# Recognition of RutC by a 90-residue minibinder

The target is the aminoacrylate peracid reductase RutC from Acidobacteriota: MNRRLLLLGAAGALTAGAAETNKPVKVAGGWKIGNLYYTSGLTGVRPEARKDPLAFGGDIKEQTRRTLEAHKKNLESLGSSLENVIKVTVFLADVKTEKNAMNEVYAEFFPRNPPSRSAFGVEFPDTATRVEIELVAWVP

The starting binder is: SVKYTTLKIRLESPKMDMKLALPFARKIPKFFSEKGKLKKIDSMKSELEPGKVVFILKLKNASKQLVKDLVKVIRDLAKEKGVKAKIKVQ

Predicted structure:
Amino acid sequence: MNRRLLLLGAAGALTAGAAETNKPVKVAGGWKIGNLYYTSGLTGVRPEARKDPLAFGGDIKEQTRRTLEAHKKNLESLGSSLENVIKVTVFLADVKTEKNAMNEVYAEFFPRNPPSRSAFGVEFPDTATRVEIELVAWVP
Amino acid sequence: SVKYTTLKIRLESPKMDMKLALPFARKIPKFFSEKGKLKKIDSMKSELEPGKVVFILKLKNASKQLVKDLVKVIRDLAKEKGVKAKIKVQ
Repeated sequence: MNRRLLLLGAAGALTAGAAETNKPVKVAGGWKIGNLYYTSGLTGVRPEARKDPLAFGGDIKEQTRRTLEAHKKNLESLGSSLENVIKVTVFLADVKTEKNAMNEVYAEFFPRNPPSRSAFGVEFPDTATRVEIELVAWVP
Repeated sequence: SVKYTTLKIRLESPKMDMKLALPFARKIPKFFSEKGKLKKIDSMKSELEPGKVVFILKLKNASKQLVKDLVKVIRDLAKEKGVKAKIKVQ
């Protein structure tokens, strides 16, 4: 039913429908406005480590994979895919020593025409998190 | 296969709290990360209580020398922080 505004968007109705459809909408993993989808930062910490800020949450490859699989699932639930991602921001607990290993997994998810990307080091408030990733993508 | 080494790291201080425990929780992954060996950590769990924190660190295919180097790093940090360290390796 929500997509009926787009179908009713012939010449006369587009002006009113466009105003109503331009409002941000909360969706899986973030918010969308029109065809733009902005995600929360997601992490890939092992489930058992999420309750313990002093735990180890998995190595960088494991966490990168889990994080990107979660983003992929969210995109698919919105009728989109990783091929529609236009911007990625990667936050790393130890960028000097872990960026290459993160990149190995990342390349499996973005094998062709990779999106614009920034990747850099940060201090997380816990020790379990090795990586956090947020996306901007096109959605229908 | 895989050989596991378990370290039980008990850190004691009357002032033990999250703020004092956190440097140790950061140092352990940092030690392995700096050597490109972060995947050697199978798991690390913690239990923080008044006066102590216990880390249970399970390592995968860790050499005896790597374990000795880690233990020294932990004991040096404990000395710096005024914390008593009791470490058992299995």

The site consists mostly of target loops. One presents Asp52 beside the nonpolar run of Pro53, Leu54, Ala55 and Phe56, and another carries Glu123, Phe124, Pro125 and Thr127. Target Asp94 forms a polar patch with the helical residues Thr97 and Glu98. The binder meets these surfaces with its first helix, the following loop and its second strand.

All structures and binding effects described here are computed, not measured.

## Helix 1 and the target's polar groups

The p.Ser33Asn mutant shows essentially unchanged predicted binding. Like serine, binder Asn33 hydrogen-bonds to target Asp94 and Thr97, and it also reaches Glu98. Binder Ala21 gains contact with target Leu54, while binder Arg26 loses its packing against target Glu123 and its bond to the Phe124 backbone. The starting design remains the current lead.

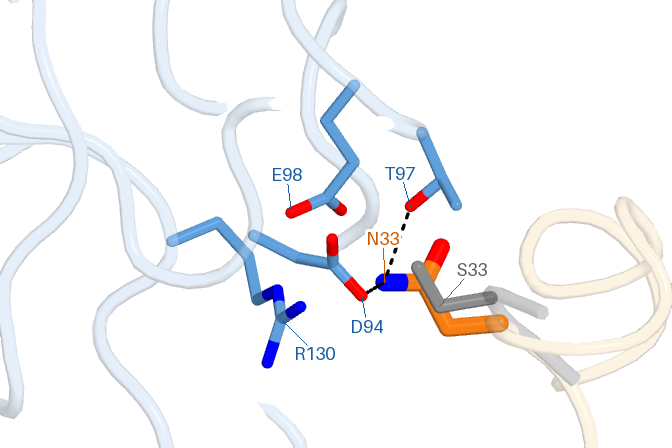
The p.Ser33Asn substitution, with the old side chain in gray, the new one in orange, and target Asp94, Thr97, Glu98 and Arg130 in blue. Here and below, any dashes link polar atoms that lie close in one sampled model; the text follows the consensus of the predictions, so the two can differ.

Edited by p.Leu22Lys + p.Ser33Asn, the binder is predicted to bind more strongly. Binder Lys22 trades leucine's contact with target Leu54 for a hydrogen bond to the Pro125 backbone and contact with Thr127. Binder Asn33 meets target Thr97 and Glu98, while binder Arg26 loses its salt bridge to target Glu123. Since Asn33 alone is neutral, the gain probably comes from lysine, whose long side chain can deliver an amine to a backbone carbonyl. Both substitutions are carried forward.

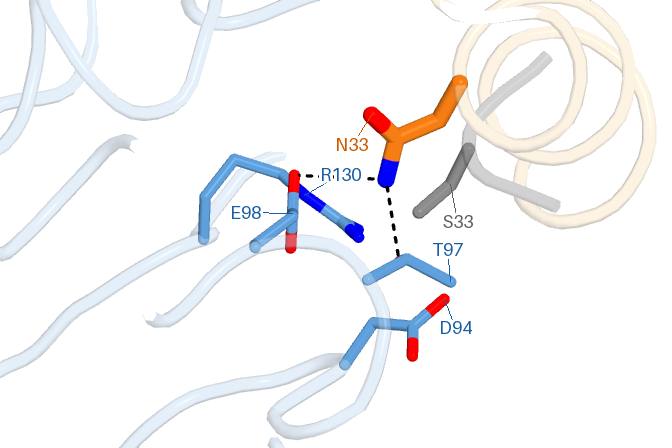
The p.Ser33Asn substitution of the double mutant, beside target Asp94, Thr97, Glu98 and Arg130.

## Around target Leu54

If the binder undergoes p.Leu48Lys + p.Phe55Arg, the complex is expected to form less readily. Binder position 48 has no stable contact either way. On strand 3, binder Arg55 rests against target Leu54 and bonds to its backbone, where phenylalanine only grazes it, but binder Ala21 loses contact with that leucine. These contacts do not readily explain the decline, and the pair is dropped.

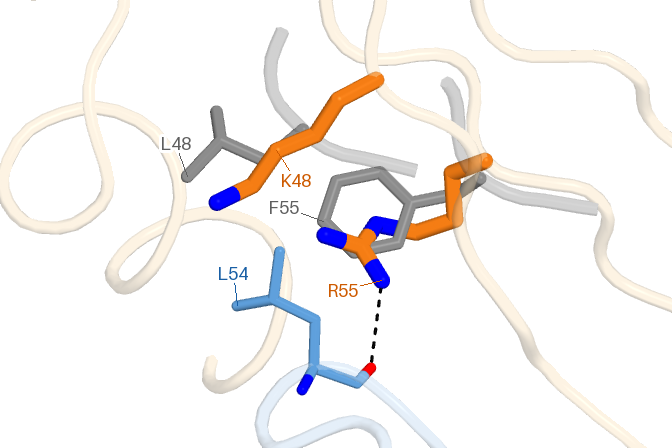
The p.Leu48Lys + p.Phe55Arg substitutions, with target Leu54.

The modelled interaction of the p.Lys22Leu + p.Met44Arg mutant loses strength against the current lead. Binder Leu22 returns to target Leu54 and gives up the Pro125 bond. Binder Arg44 bonds to target Thr127 and the Leu54 backbone, replacing methionine's packing and backbone pairing with Phe56. Either loss could be responsible, and neither substitution is kept.

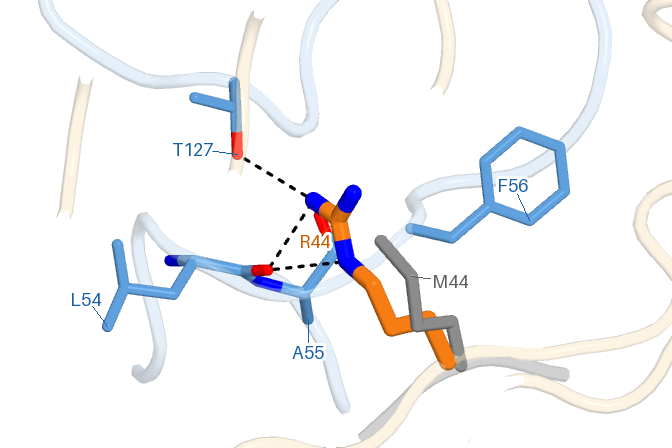
The p.Met44Arg substitution among target Leu54, Ala55, Phe56 and Thr127.

Should the binder carry p.Lys22Leu + p.Ile41Met, its predicted affinity falls. Binder Met41 lies against target Phe56 as isoleucine does, while binder Leu22 again forfeits target Pro125 and Thr127. Binder Arg26 regains its salt bridge, and binder Leu38 leaves target Asp59. Removal of the lysine, shared with the previous mutant, is the likelier cause. The current lead stands.

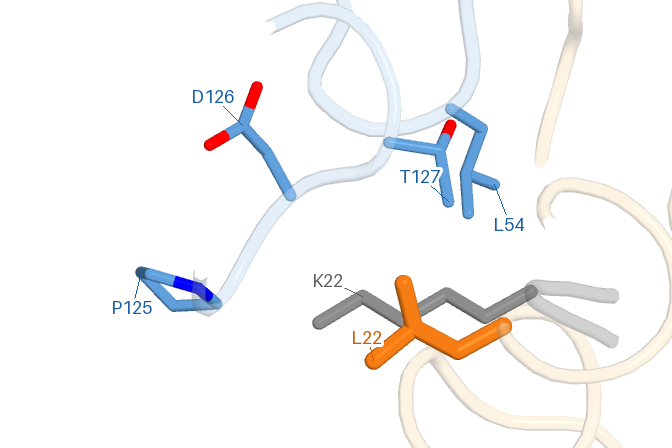
The p.Lys22Leu substitution near target Leu54, Pro125, Asp126 and Thr127.

The complex with the p.Lys30His + p.Ser46Ile mutant is computed to be far less tight. It cannot be modelled reliably, so its contacts are unknown. In the current lead, which is retained, binder Lys30 has no stable partner, whereas binder Ser46 touches target Leu54 and bonds to Asp52 through both backbone and side chain. Replacing a small hydroxyl group with a branched hydrocarbon beside a carboxylate is plausibly the costlier change.

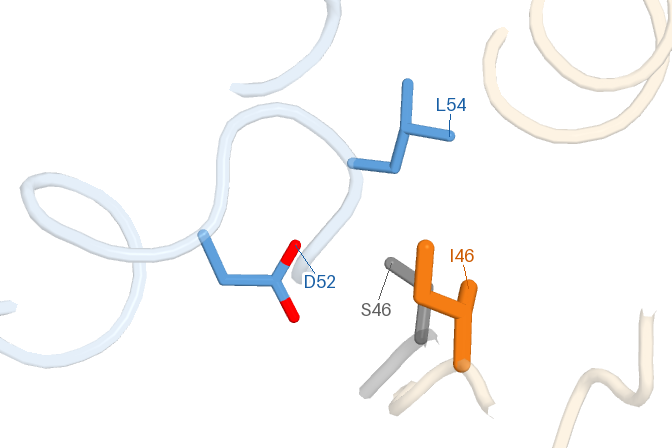
The site of p.Ser46Ile, with target Asp52 and Leu54.

## Along the loop from target Pro53 to Phe56

The p.Asn33Ser + p.Ile41Met mutant shows about the same predicted binding as the current lead and is not adopted. Binder Ser33 still touches target Glu98 but lacks the Thr97 bond, and binder Met41 maintains contact with target Phe56. Methionine thus appears tolerated, which supports attributing the earlier decline to Leu22 in the binder.

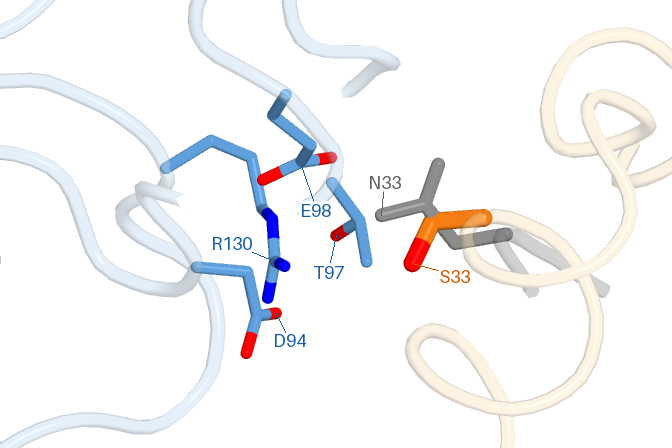
The p.Asn33Ser substitution facing target Asp94, Thr97, Glu98 and Arg130.

Edited by p.Met18Tyr, the binder is expected to bind about as strongly. On helix 1, the aromatic ring covers target Pro53 and Leu54 much as methionine does. Binder Arg26 recovers its salt bridge to target Glu123 without evident benefit, and the current lead is unchanged.

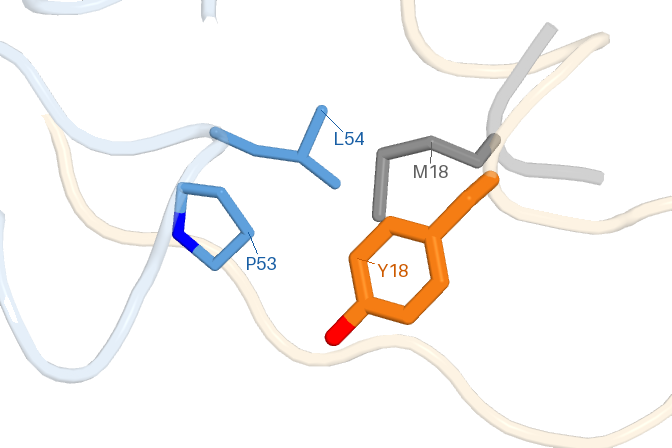
The p.Met18Tyr substitution beside target Pro53 and Leu54.

If the binder undergoes p.Ile41Met + p.Phe55Asp, its complex is predicted to form far less readily. No dependable binding geometry emerges, and the pair is discarded. Because binder Met41 is tolerated elsewhere, suspicion falls on Asp55. A carboxylate in place of phenylalanine may disturb the binder's own packing or sit poorly near nonpolar target Leu54.

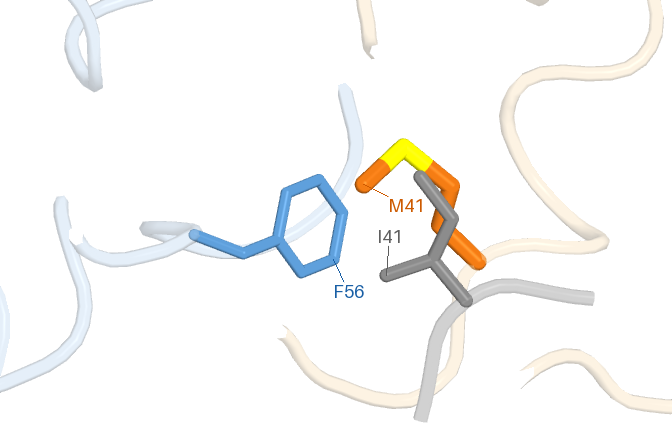
The site of p.Ile41Met, with target Phe56.

The computed interaction of the p.Lys22Thr + p.Met44Leu + p.Leu48Tyr mutant is weaker than that of the current lead. Binder Leu44 preserves both packing and backbone pairing with target Phe56, and binder Tyr48 finds no lasting partner. Binder Thr22 only brushes target Leu54 and Thr127, apparently too short to bond to Pro125. That loss is the most plausible explanation, though it is not isolated here. None of the three is kept.

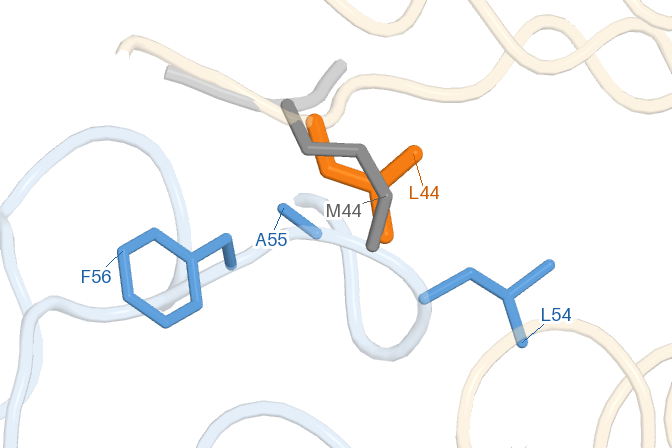
The p.Met44Leu substitution alongside target Leu54, Ala55 and Phe56.

Should the binder carry p.Met18Tyr + p.Pro29Leu, its predicted affinity rises. Binder Leu29 settles against target Phe56 and Thr127, where proline scarcely reaches Phe56. Binder Tyr18 covers target Pro53 and Leu54 and now bonds to the Pro125 backbone. Binder Lys22 and Arg26 shift from target Thr127 to Leu54 and Glu123, respectively.

Since the tyrosine alone is neutral, the leucine probably drives the gain, by itself or in cooperation. It adds nonpolar surface and suits a helix better than proline does. This mutant becomes the current lead.

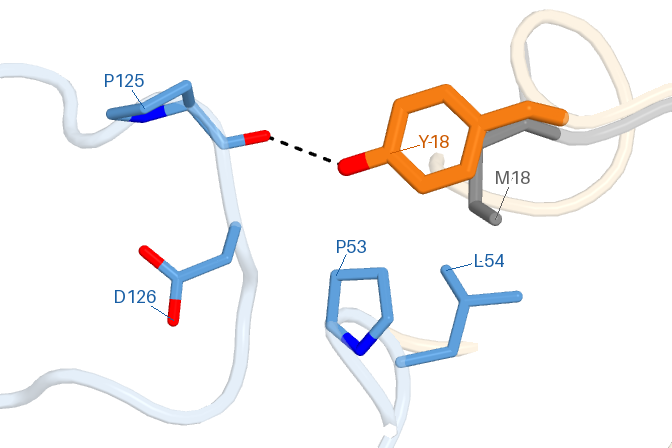
The p.Met18Tyr substitution with target Pro53, Leu54, Pro125 and Asp126.

## The patch at target Asp94, Thr97 and Glu98

The complex with the p.Asn33Asp + p.Met44Ile + p.Ser46Tyr mutant is predicted to be far less tight. Its placement is too uncertain to assign contacts. Binder Asp33 would bring negative charge toward target Asp94 and Glu98, bulky binder Tyr46 could disrupt the bonds to target Asp52, and binder Ile44 might fit differently against target Phe56. These effects cannot be separated, and all three substitutions are dropped.

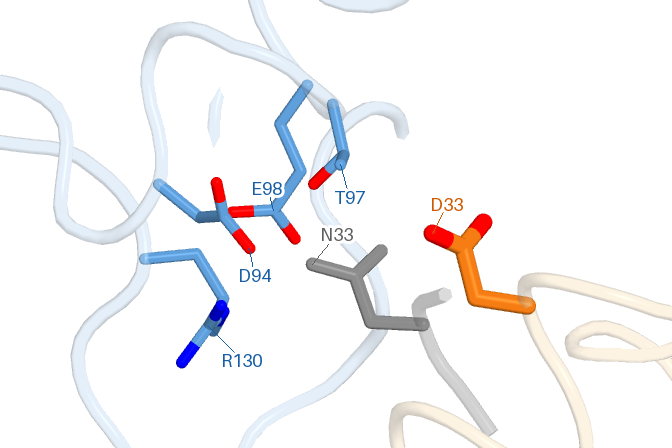
The site of p.Asn33Asp, with target Asp94, Thr97, Glu98 and Arg130.

The p.Tyr18Ile + p.Asn33Leu + p.Phe55Ile mutant shows better predicted binding. Binder Ile18 keeps contact with target Pro53 and Leu54 without the Pro125 bond, and binder Ile55 touches target Leu54 more lightly than phenylalanine does. Binder Leu33 replaces hydrogen bonding with packing across target Asp94, Thr97 and Glu98, a reminder that polar residues also offer carbon surface. Binder Lys30 gains a salt bridge to target Asp94, and binder Arg26 bonds to the backbone of target Phe124. No single substitution can be credited, and all three are carried forward.

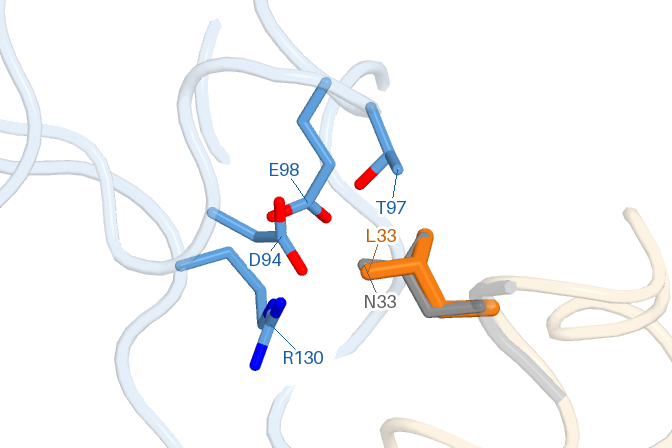
The p.Asn33Leu substitution beside target Asp94, Thr97, Glu98 and Arg130.

Edited by p.Ile18Phe + p.Lys22Arg + p.Leu33Asn, the binder is expected to bind less strongly. Binder Phe18 retains target Pro53 and Leu54. Binder Arg22 keeps the bond to target Pro125 but no longer packs against that residue, and binder Asn33 restores hydrogen bonds to target Asp94 and Thr97. Such bonds may gain little because they replace bonds to water, although any of the three changes could cause the decline. The current lead stays.

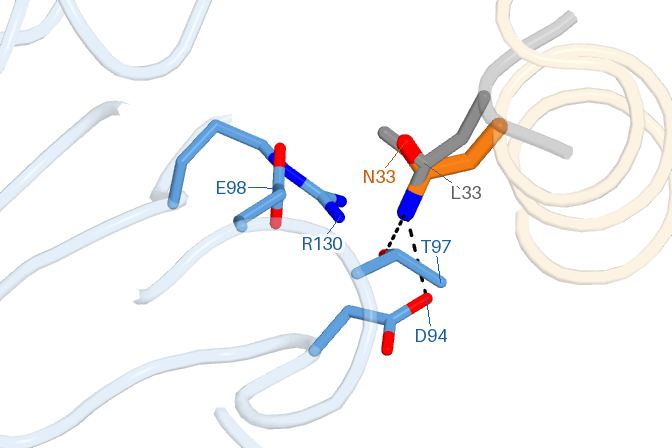
The p.Leu33Asn substitution near target Asp94, Thr97, Glu98 and Arg130.

## The binder's loop and second strand

If the binder undergoes p.Ile41Val + p.Met44Gly + p.Ser46Ala, the complex is predicted to form far less readily. No trustworthy arrangement is obtained, and the mutant is set aside. All three side chains shrink, which presumably removes packing around target Phe56 along with the hydroxyl bond to Asp52. Glycine may also loosen the strand.

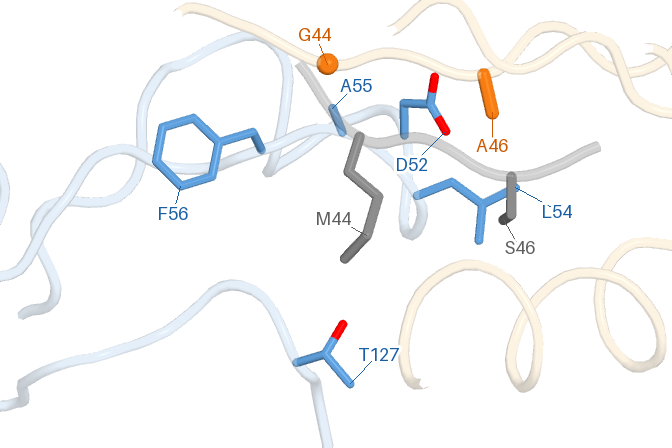
The sites of p.Met44Gly + p.Ser46Ala, with target Asp52, Leu54, Ala55, Phe56 and Thr127.

The modelled interaction of the p.Leu38Pro mutant gains strength over the current lead. In the binder's loop, leucine rests against target Phe56 and Asp59, whereas proline only skims them. Binder Leu33 also loses contact with target Thr97. The contacts do not explain the gain, though proline may stiffen the loop in a favorable shape. The substitution is kept.

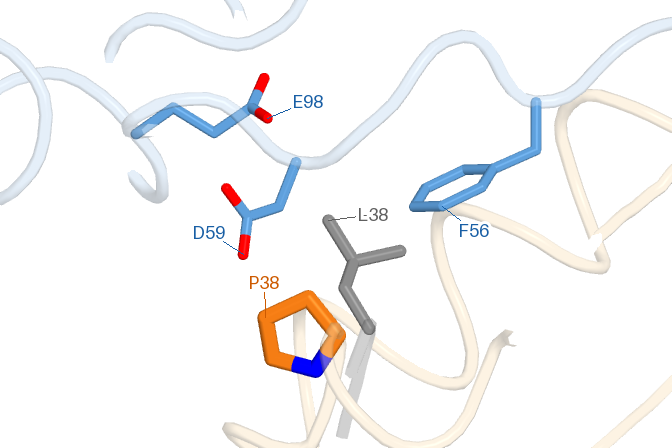
The p.Leu38Pro substitution with target Phe56, Asp59 and Glu98.

## The whole interface

The best design carries p.Met18Ile + p.Leu22Lys + p.Pro29Leu + p.Ser33Leu + p.Leu38Pro + p.Phe55Ile. It is predicted to bind far better than the starting binder, and its interface is modelled with confidence.

Its sequence is: SVKYTTLKIRLESPKMDIKLAKPFARKILKFFLEKGKPKKIDSMKSELEPGKVVIILKLKNASKQLVKDLVKVIRDLAKEKGVKAKIKVQ

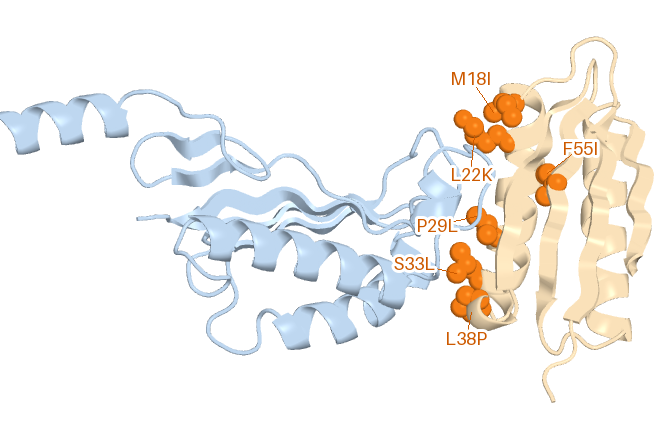
The final complex, with the target in pale blue, the binder in pale orange and side chains that differ from the start as orange spheres.

The predictions favor nonpolar cover for target Pro53, Leu54 and Phe56, supplied by binder Ile18, Ala25, Leu29, Ile41 and Met44. They also favor a long hydrogen-bond donor at binder position 22, preferably lysine, to reach the backbone of target Pro125. Along the strand, the backbones of binder Asp42 and Met44 bond to target Arg46 and Phe56, and the small hydroxyl side chain of binder Ser46 engages target Asp52.

Proline is preferred to leucine at binder position 38. Leucine at binder position 33 and salt bridges from binder Arg26 and Lys30 to target Glu123 and Asp94 accompany the best predictions, although their separate contributions are unknown.

The changes to avoid, all tested only in combination, are leucine or threonine at binder position 22, aspartate at 33, arginine or glycine at 44, a charged residue at 55, and replacement of the serine at 46.